# Side-chain edits in a minibinder against HutD

The starting design was a 67-residue helical minibinder with no well-defined position on its target, the HutD protein of Zhihengliuella. All structures and outcomes described here are predictions from a structural model and were not verified by experiment.

Target sequence: MAESPQHVIRTADLPVSPWRNGRGKTREILAADGRRLSLALVDQPGEFSSFAGYTRVQTVIEGDLLLLEIDGREHALEQYRPFTYDGGAATSAVLPTGPVVALNAFAGPGTEVFVLILELSKKRPLPLVDDQYGMLLSGHGRLSADGADDELAELDVVVGSNSSDTAVSGRGFFAVVTFQDA

Starting design: QINFYELFQEIYQYGKNGSVSAEDLEELFGKYEQSVDDDDSYRARSDEYNKFQLSKFAEFFQRKAKK

Folding the sequences together gives this model.
Amino acid sequence: MAESPQHVIRTADLPVSPWRNGRGKTREILAADGRRLSLALVDQPGEFSSFAGYTRVQTVIEGDLLLLEIDGREHALEQYRPFTYDGGAATSAVLPTGPVVALNAFAGPGTEVFVLILELSKKRPLPLVDDQYGMLLSGHGRLSADGADDELAELDVVVGSNSSDTAVSGRGFFAVVTFQDA
Amino acid sequence: QINFYELFQEIYQYGKNGSVSAEDLEELFGKYEQSVDDDDSYRARSDEYNKFQLSKFAEFFQRKAKK
Repeated sequence: MAESPQHVIRTADLPVSPWRNGRGKTREILAADGRRLSLALVDQPGEFSSFAGYTRVQTVIEGDLLLLEIDGREHALEQYRPFTYDGGAATSAVLPTGPVVALNAFAGPGTEVFVLILELSKKRPLPLVDDQYGMLLSGHGRLSADGADDELAELDVVVGSNSSDTAVSGRGFFAVVTFQDA
Repeated sequence: QINFYELFQEIYQYGKNGSVSAEDLEELFGKYEQSVDDDDSYRARSDEYNKFQLSKFAEFFQRKAKK
């Protein structure tokens, strides 16, 4: 049996928690030090939980469209287009094309976060460094770290490391989440 | 000349060091060239969209330049 490297979070092994309102589920990937990553499986229209003091970046990664109403204004989130907003704002979702899966990145006070969606290359490994996390969104990915290779399953998360020379190659879409403190 | 990944990493390195200016970005984007060596990558998105994403990434660091 292959062992999981210390630089990969196997997302399929993480627990899924139903929302209290019954309109979706959350898979929490990371929650520490003012940094949070989760997948939201949004099944029905409804309100999102409020995260006062957090910046939220939300990206549809499965499904076509998520409409957000934030403080009386509508925002359209198309697939693979990250959207940043105040996590403390009163926010509700409408699902014109049915259920979606959204990647959520949160940054608490004193932290900032940015999400970049890019395409992997077989020839040119993408380096990931300290404070970066990478998720394989579709296709095929391979992590190189500490002189060893590992295959990525869809939605696995790479933990970037300068000291381990983490880099990802492959063919498909990949999300890079960059956190930065103060 | 540099490719998309090199440009991404240059912007990040400038941002980590707190020295991203509009002039730095103009110079870096001027070095960018979509290389034929990227032919193996999956390309569902236009070059214009990819550049848009990197400009937003650079703006992320510019907000912090005064801190």

Each candidate was made from, and compared with, the best design up to that point, called the reference. Target residues are always marked as such, and all others belong to the binder.

## Helix 3, helix 1 and the loop

R45M+F57L+R63Y was, in summary, a predicted setback. It replaced arginines in the loop and helix 3 with uncharged residues and removed an aromatic ring from helix 3. Neither this candidate nor the reference could be placed reliably on the target, so no contact explained the result.

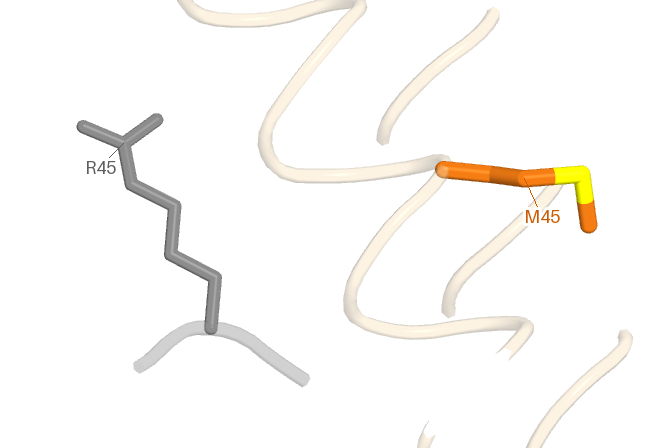
R45M, with the old binder overlaid on the new pose and no target residue near enough to draw; close-ups show old side chains in gray, new ones in orange and target residues in blue. Here and below, any dashes link polar atoms that lie close in one sampled model; only those that persist from model to model count as bonds in the text.

For L54A+F60H, the binding outlook was likely negative. Both edits reduced the hydrophobic surface of helix 3, which might have cost packing within the binder or against the target. The binding mode remained unresolved.

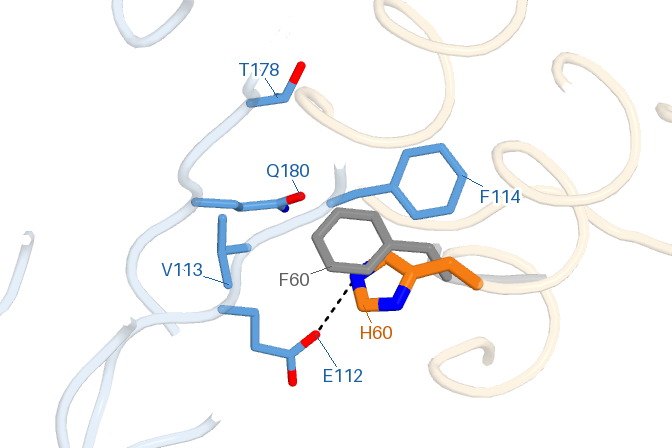
F60H, with target residues including E112, F114 and Q180.

With F8M+Y42Q+K56Y, binding was expected to be poorer. Helix 1 and the loop each lost an aromatic ring, while helix 3 gained one in place of a charge. No dependable interface emerged from which to infer a cause.

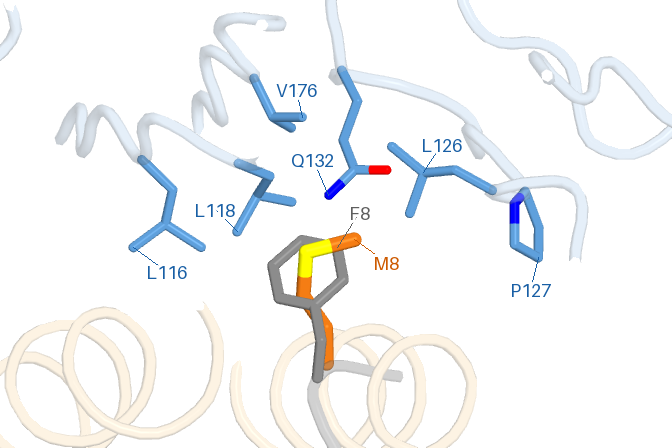
F8M, with target residues including L116, L118 and V176.

Predicted binding after Y42F+F61H deteriorated. The loop residue lost its hydroxyl, and a helix 3 phenylalanine became a smaller, more polar histidine. The binder's placement was still uncertain.

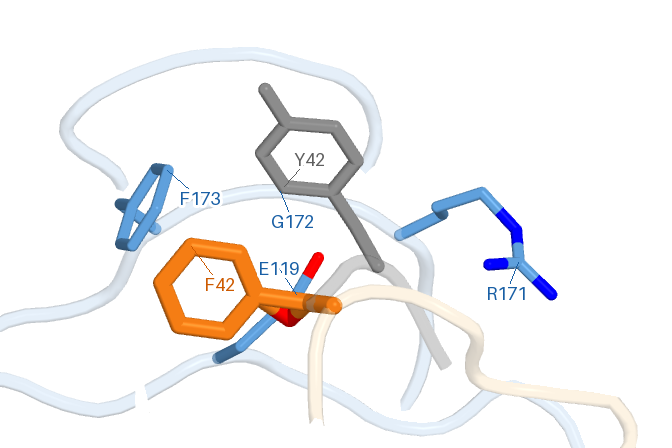
Y42F, with target E119, R171, G172 and F173.

Once Y5H+Y42H+F57K was made, the modelled interaction was undermined. Large aromatic residues in helix 1, the loop and helix 3 became more polar or charged. Lost hydrophobic surface was a possible cause, although there was no settled pose to support it.

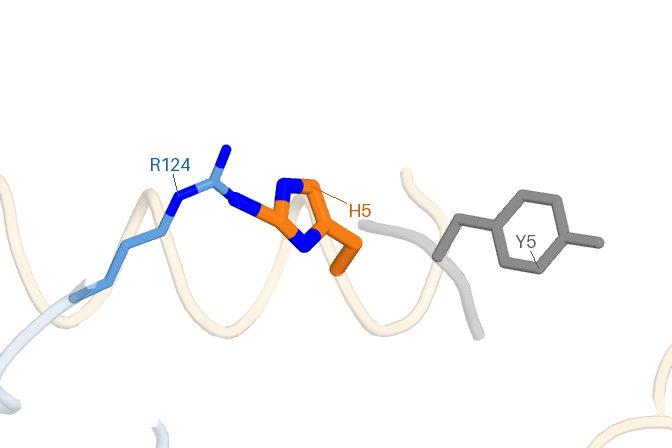
Y5H and target R124, with the old binder overlaid on the new pose.

N3Q+F60Y amounted to a computed setback. The edits were conservative, lengthening an amide near the N terminus and adding a hydroxyl on helix 3. With the binder still unplaced, the decline went unexplained.

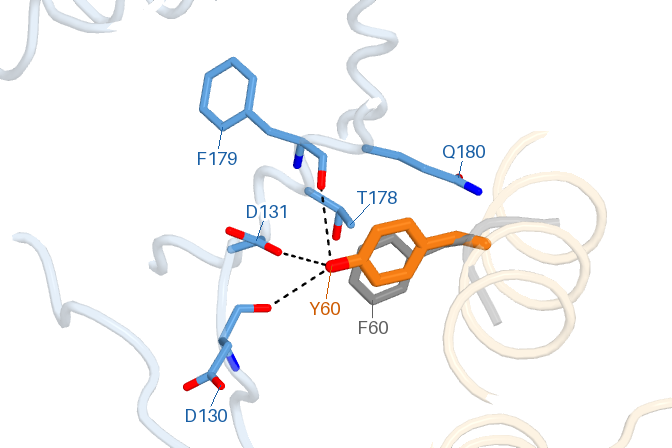
F60Y and target residues including D130, T178 and Q180, with the old binder overlaid on the new pose.

## The loop before helix 3

The binding outlook for D40Y+A44F was likely negative. The loop lost a negative charge and gained two aromatic rings, but the extra nonpolar surface did not produce a defined binding site.

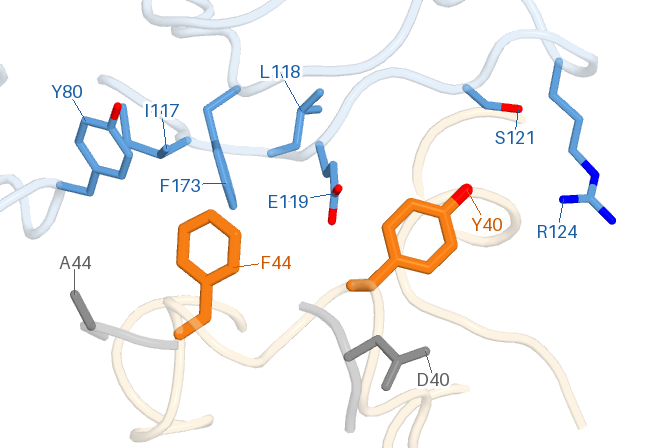
D40Y+A44F and target residues including Y80, I117 and R124, with the old binder overlaid on the new pose.

With D37K+S41P+A44S, binding was predicted to be poorer. These edits reversed a charge, restricted the backbone and added a hydroxyl, all within the loop. No trustworthy contacts appeared, and the starting design remained the reference.

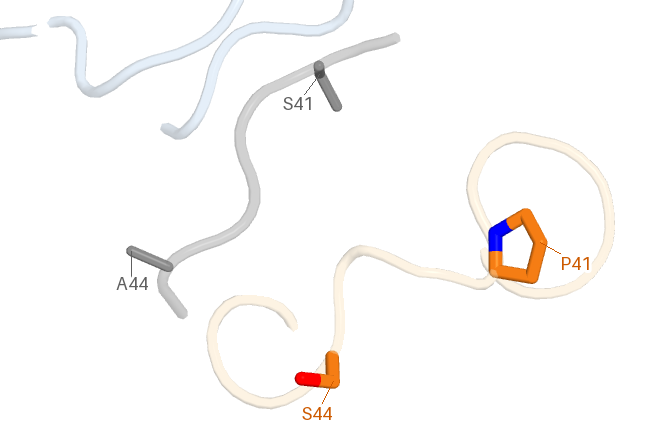
S41P+A44S, with the old binder overlaid on the new pose and no target residue within drawing distance.

Modelled binding after K16R+Y49D improved, and this candidate became the reference. The binder now took up a defined position, in which D49 in the loop formed a salt bridge with target R81 and R16 on helix 1 grazed target D130 and Q180. The new charge pair may have helped to locate the loop, although neither edit was tested alone.

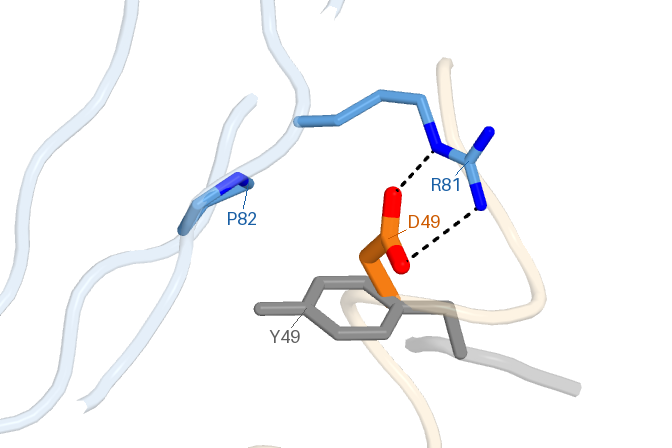
Y49D and target R81 and P82, with the old binder overlaid on the new pose.

Once R16N+D40L+S41D was made, the predicted interaction was severely undermined. In the reference, D40 had made a backbone hydrogen bond to target S121 and rested against target K123. S41 had brushed target S121 and R124, and R16 had just reached target D130 and Q180. The candidate lost its defined pose altogether. Leucine may have been a poor neighbour for the target lysine, and asparagine may have been too short at position 16, but these effects could not be separated.

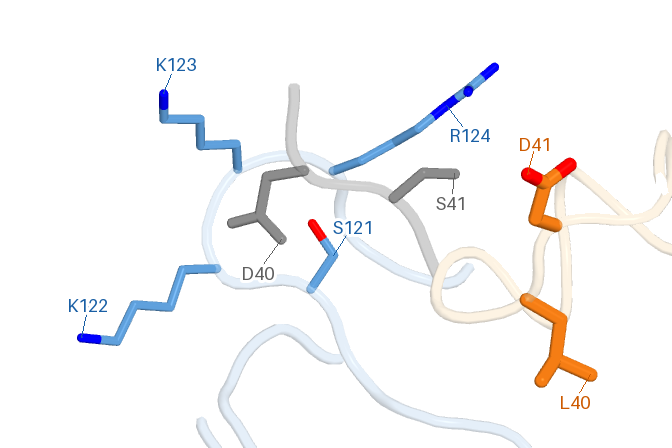
D40L+S41D and target S121, K122, K123 and R124, with the candidate overlaid on the earlier design's pose.

Y12L+Y42P+R45V was, in summary, a large predicted improvement, and all three edits were carried forward. Y12 had lain against target V129, Q132, T178 and Q180 and hydrogen-bonded to the backbone of target D130 and F179, whereas L12 touched only target T178. Y42 had spread across target L120 and R124 through P127, whereas the compact P42 sat against target S121 and L126. V45 kept the backbone-to-backbone hydrogen bond with target I117 and the contact with target F173 that R45 had made, and added packing against target I117 and L118.

Elsewhere, R16 gained hydrogen bonds to target Q180 and the backbone of target F179, and K64 reached target A182. Valine favors an extended backbone and plausibly suited pairing with this hydrophobic strand, while proline may have steadied the loop. No single edit could be credited, but the design advanced even though positions 12 and 42 touched less of the target.

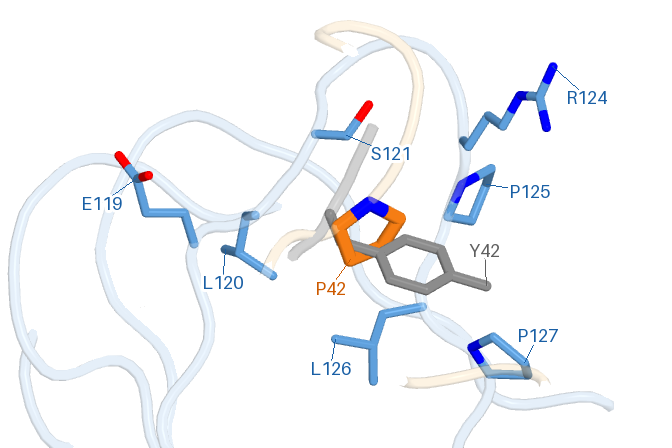
Y42P, with target residues including S121, R124, L126 and P127.

## Helix 1 and the target's strands

For L12F+N50V, the binding outlook was likely negative. F12 extended beyond the leucine's contact with target T178 to target V129, Q132 and Q180. On helix 3, V50 lost the asparagine's hydrogen bond to the backbone of target I117 and found no lasting partner. F8 gained packing against target F114, and E48 formed a salt bridge with target R81. R16 came to rest on target D130 but lost its hydrogen bonds to target F179 and Q180. The larger ring may have displaced this arginine, one helical turn away, with the added contacts failing to make up for the lost bonds.

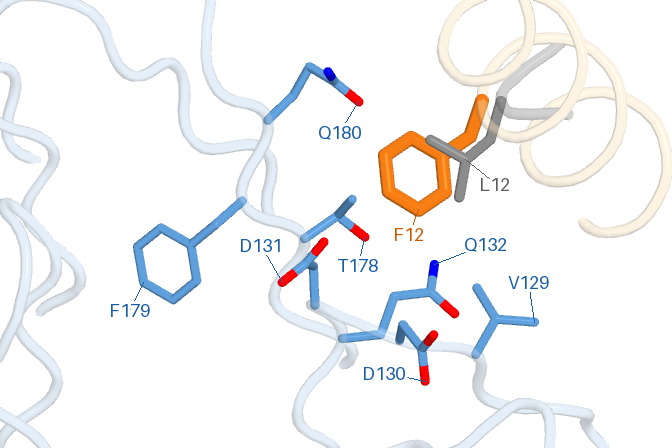
L12F, with target residues including V129, Q132, T178 and Q180.

With F8Q+F57Y, binding was expected to be far poorer. F8 had packed against target L116 and T178, and F57 against target F114, but the candidate could no longer be positioned with confidence. Both edits brought polar groups into largely nonpolar contacts, where burial without a hydrogen-bond partner is costly. Either or both could have been responsible.

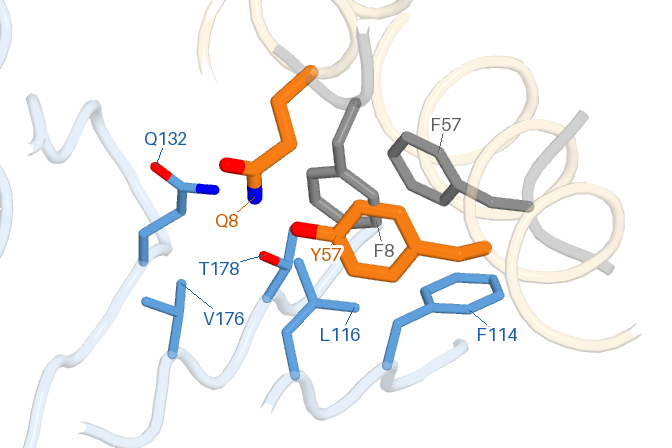
F8Q+F57Y and target residues including F114, L116 and T178, with the candidate overlaid on the earlier design's pose.

Computed binding after L12K+R43L+S46T deteriorated sharply. R43 had held target E119 through both a backbone-to-backbone hydrogen bond and a salt bridge. L12 had leaned on target T178, and S46 had only skimmed target R81. No reliable pose survived the edits. Plausible causes were the removal of the charge facing target E119 and the introduction of one at a packing position on helix 1.

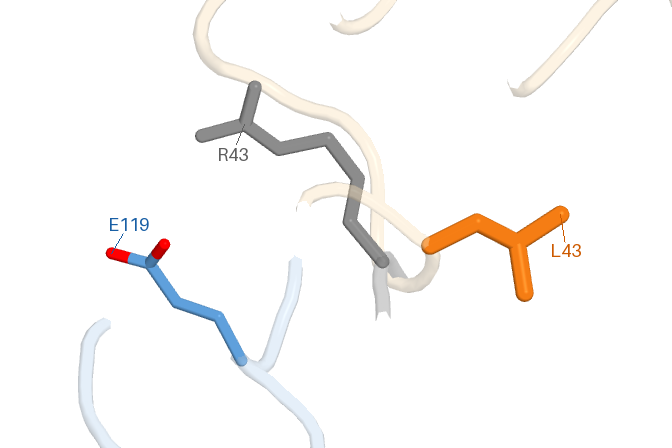
R43L, with target E119.

## The loop and the start of helix 3

Once S46H+N50V+Q53N was made, the predicted interaction was strengthened, and the candidate became the reference. Where S46 had hardly reached target R81, H46 packed against target Y80 and R81 and hydrogen-bonded to the backbone of target Q79. V50 again gave up the hydrogen bond to target I117, and N53 lost the glutamine's faint contacts with target T84, F114, V115 and L116.

V45 also gained contact with target Y80, while packing was lost between F4 and target L116 and between D49 and target R81. Histidine, which offers both a flat ring and hydrogen bonding, was the likeliest source of the gain, although it was not isolated. N50V had now appeared in both a poorer and a better candidate, so its own effect remained open.

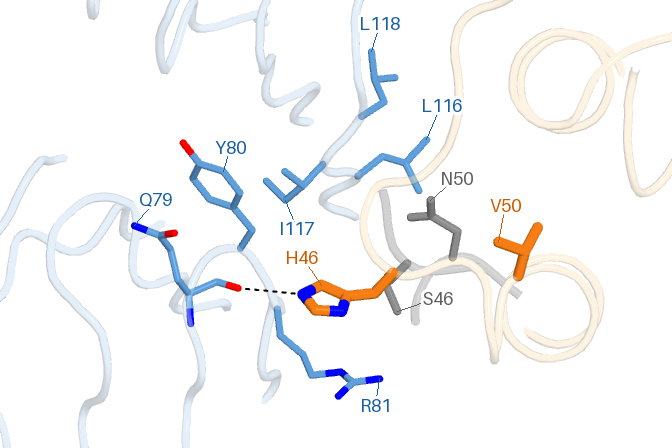
S46H+N50V, with target residues including Q79, Y80, R81 and I117.

Q34E+S41E+N53S amounted to a neutral change in predicted binding and was not retained. Positions 34 and 53 made no persistent target contact before or after. E41 replaced the serine's glancing contacts with target S121 and R124 with a salt bridge to target R124. That pair brought no evident net benefit, perhaps because pairing charges also costs them favorable interactions with water.

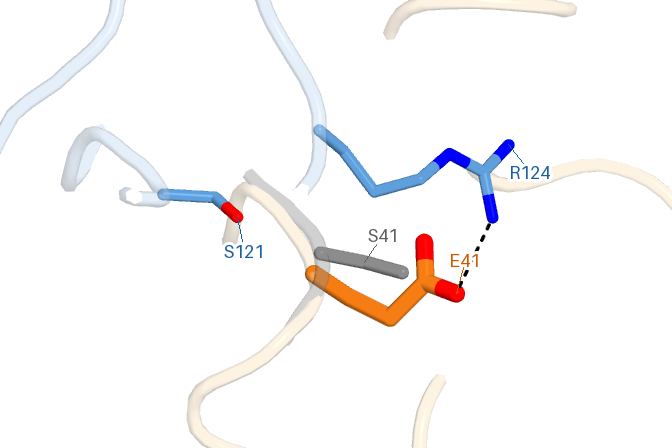
S41E, with target S121 and R124.

## The interface as a whole

The best design carried Y12L+K16R+Y42P+R45V+S46H+Y49D+N50V+Q53N. It had a confidently modelled interface and was predicted to bind far better than the starting design.

Final design: QINFYELFQEILQYGRNGSVSAEDLEELFGKYEQSVDDDDSPRAVHDEDVKFNLSKFAEFFQRKAKK

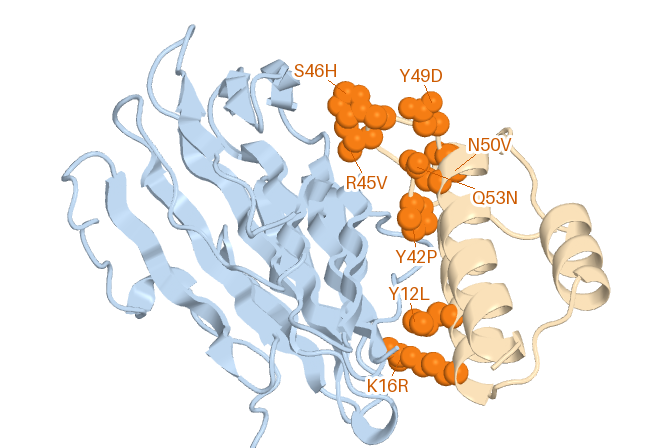
The final complex, with the target in pale blue, the binder in pale orange and side chains that differ from the start as orange spheres.

The predictions favored a binder that covered the target's strands with nonpolar side chains. On helix 1, F4, Y5, F8 and L12 together covered target L116, L118, L126, P127, V176 and T178. On helix 3, F57 and F60 met target F114, and F60 and F61 met target Q180. Polar contacts complemented this surface: E6 paired with target R124, Q9 hydrogen-bonded to target P127 and Q132, and the long R16 bonded to target Q180 and the backbone of target D130 and F179.

In the loop, the favored arrangement paired the backbone at positions 43 and 45 with target E119 and I117. It had proline at 42, arginine at 43, a branched hydrophobic residue at 45 and histidine at 46, the last facing target Q79 through R81. Acidic residues met the target's basic ones, D40 pairing with target K123 and E48 with target R81, the earlier partner of D49.

The predictions disfavored candidates that added polarity at positions 8 and 57, put phenylalanine or lysine at 12, shortened R16, or replaced the charge at 40 or 43 with leucine. Each of these cautions came from combined edits. Extra contacts alone, whether from a larger ring or another salt bridge, did not ensure better predicted binding.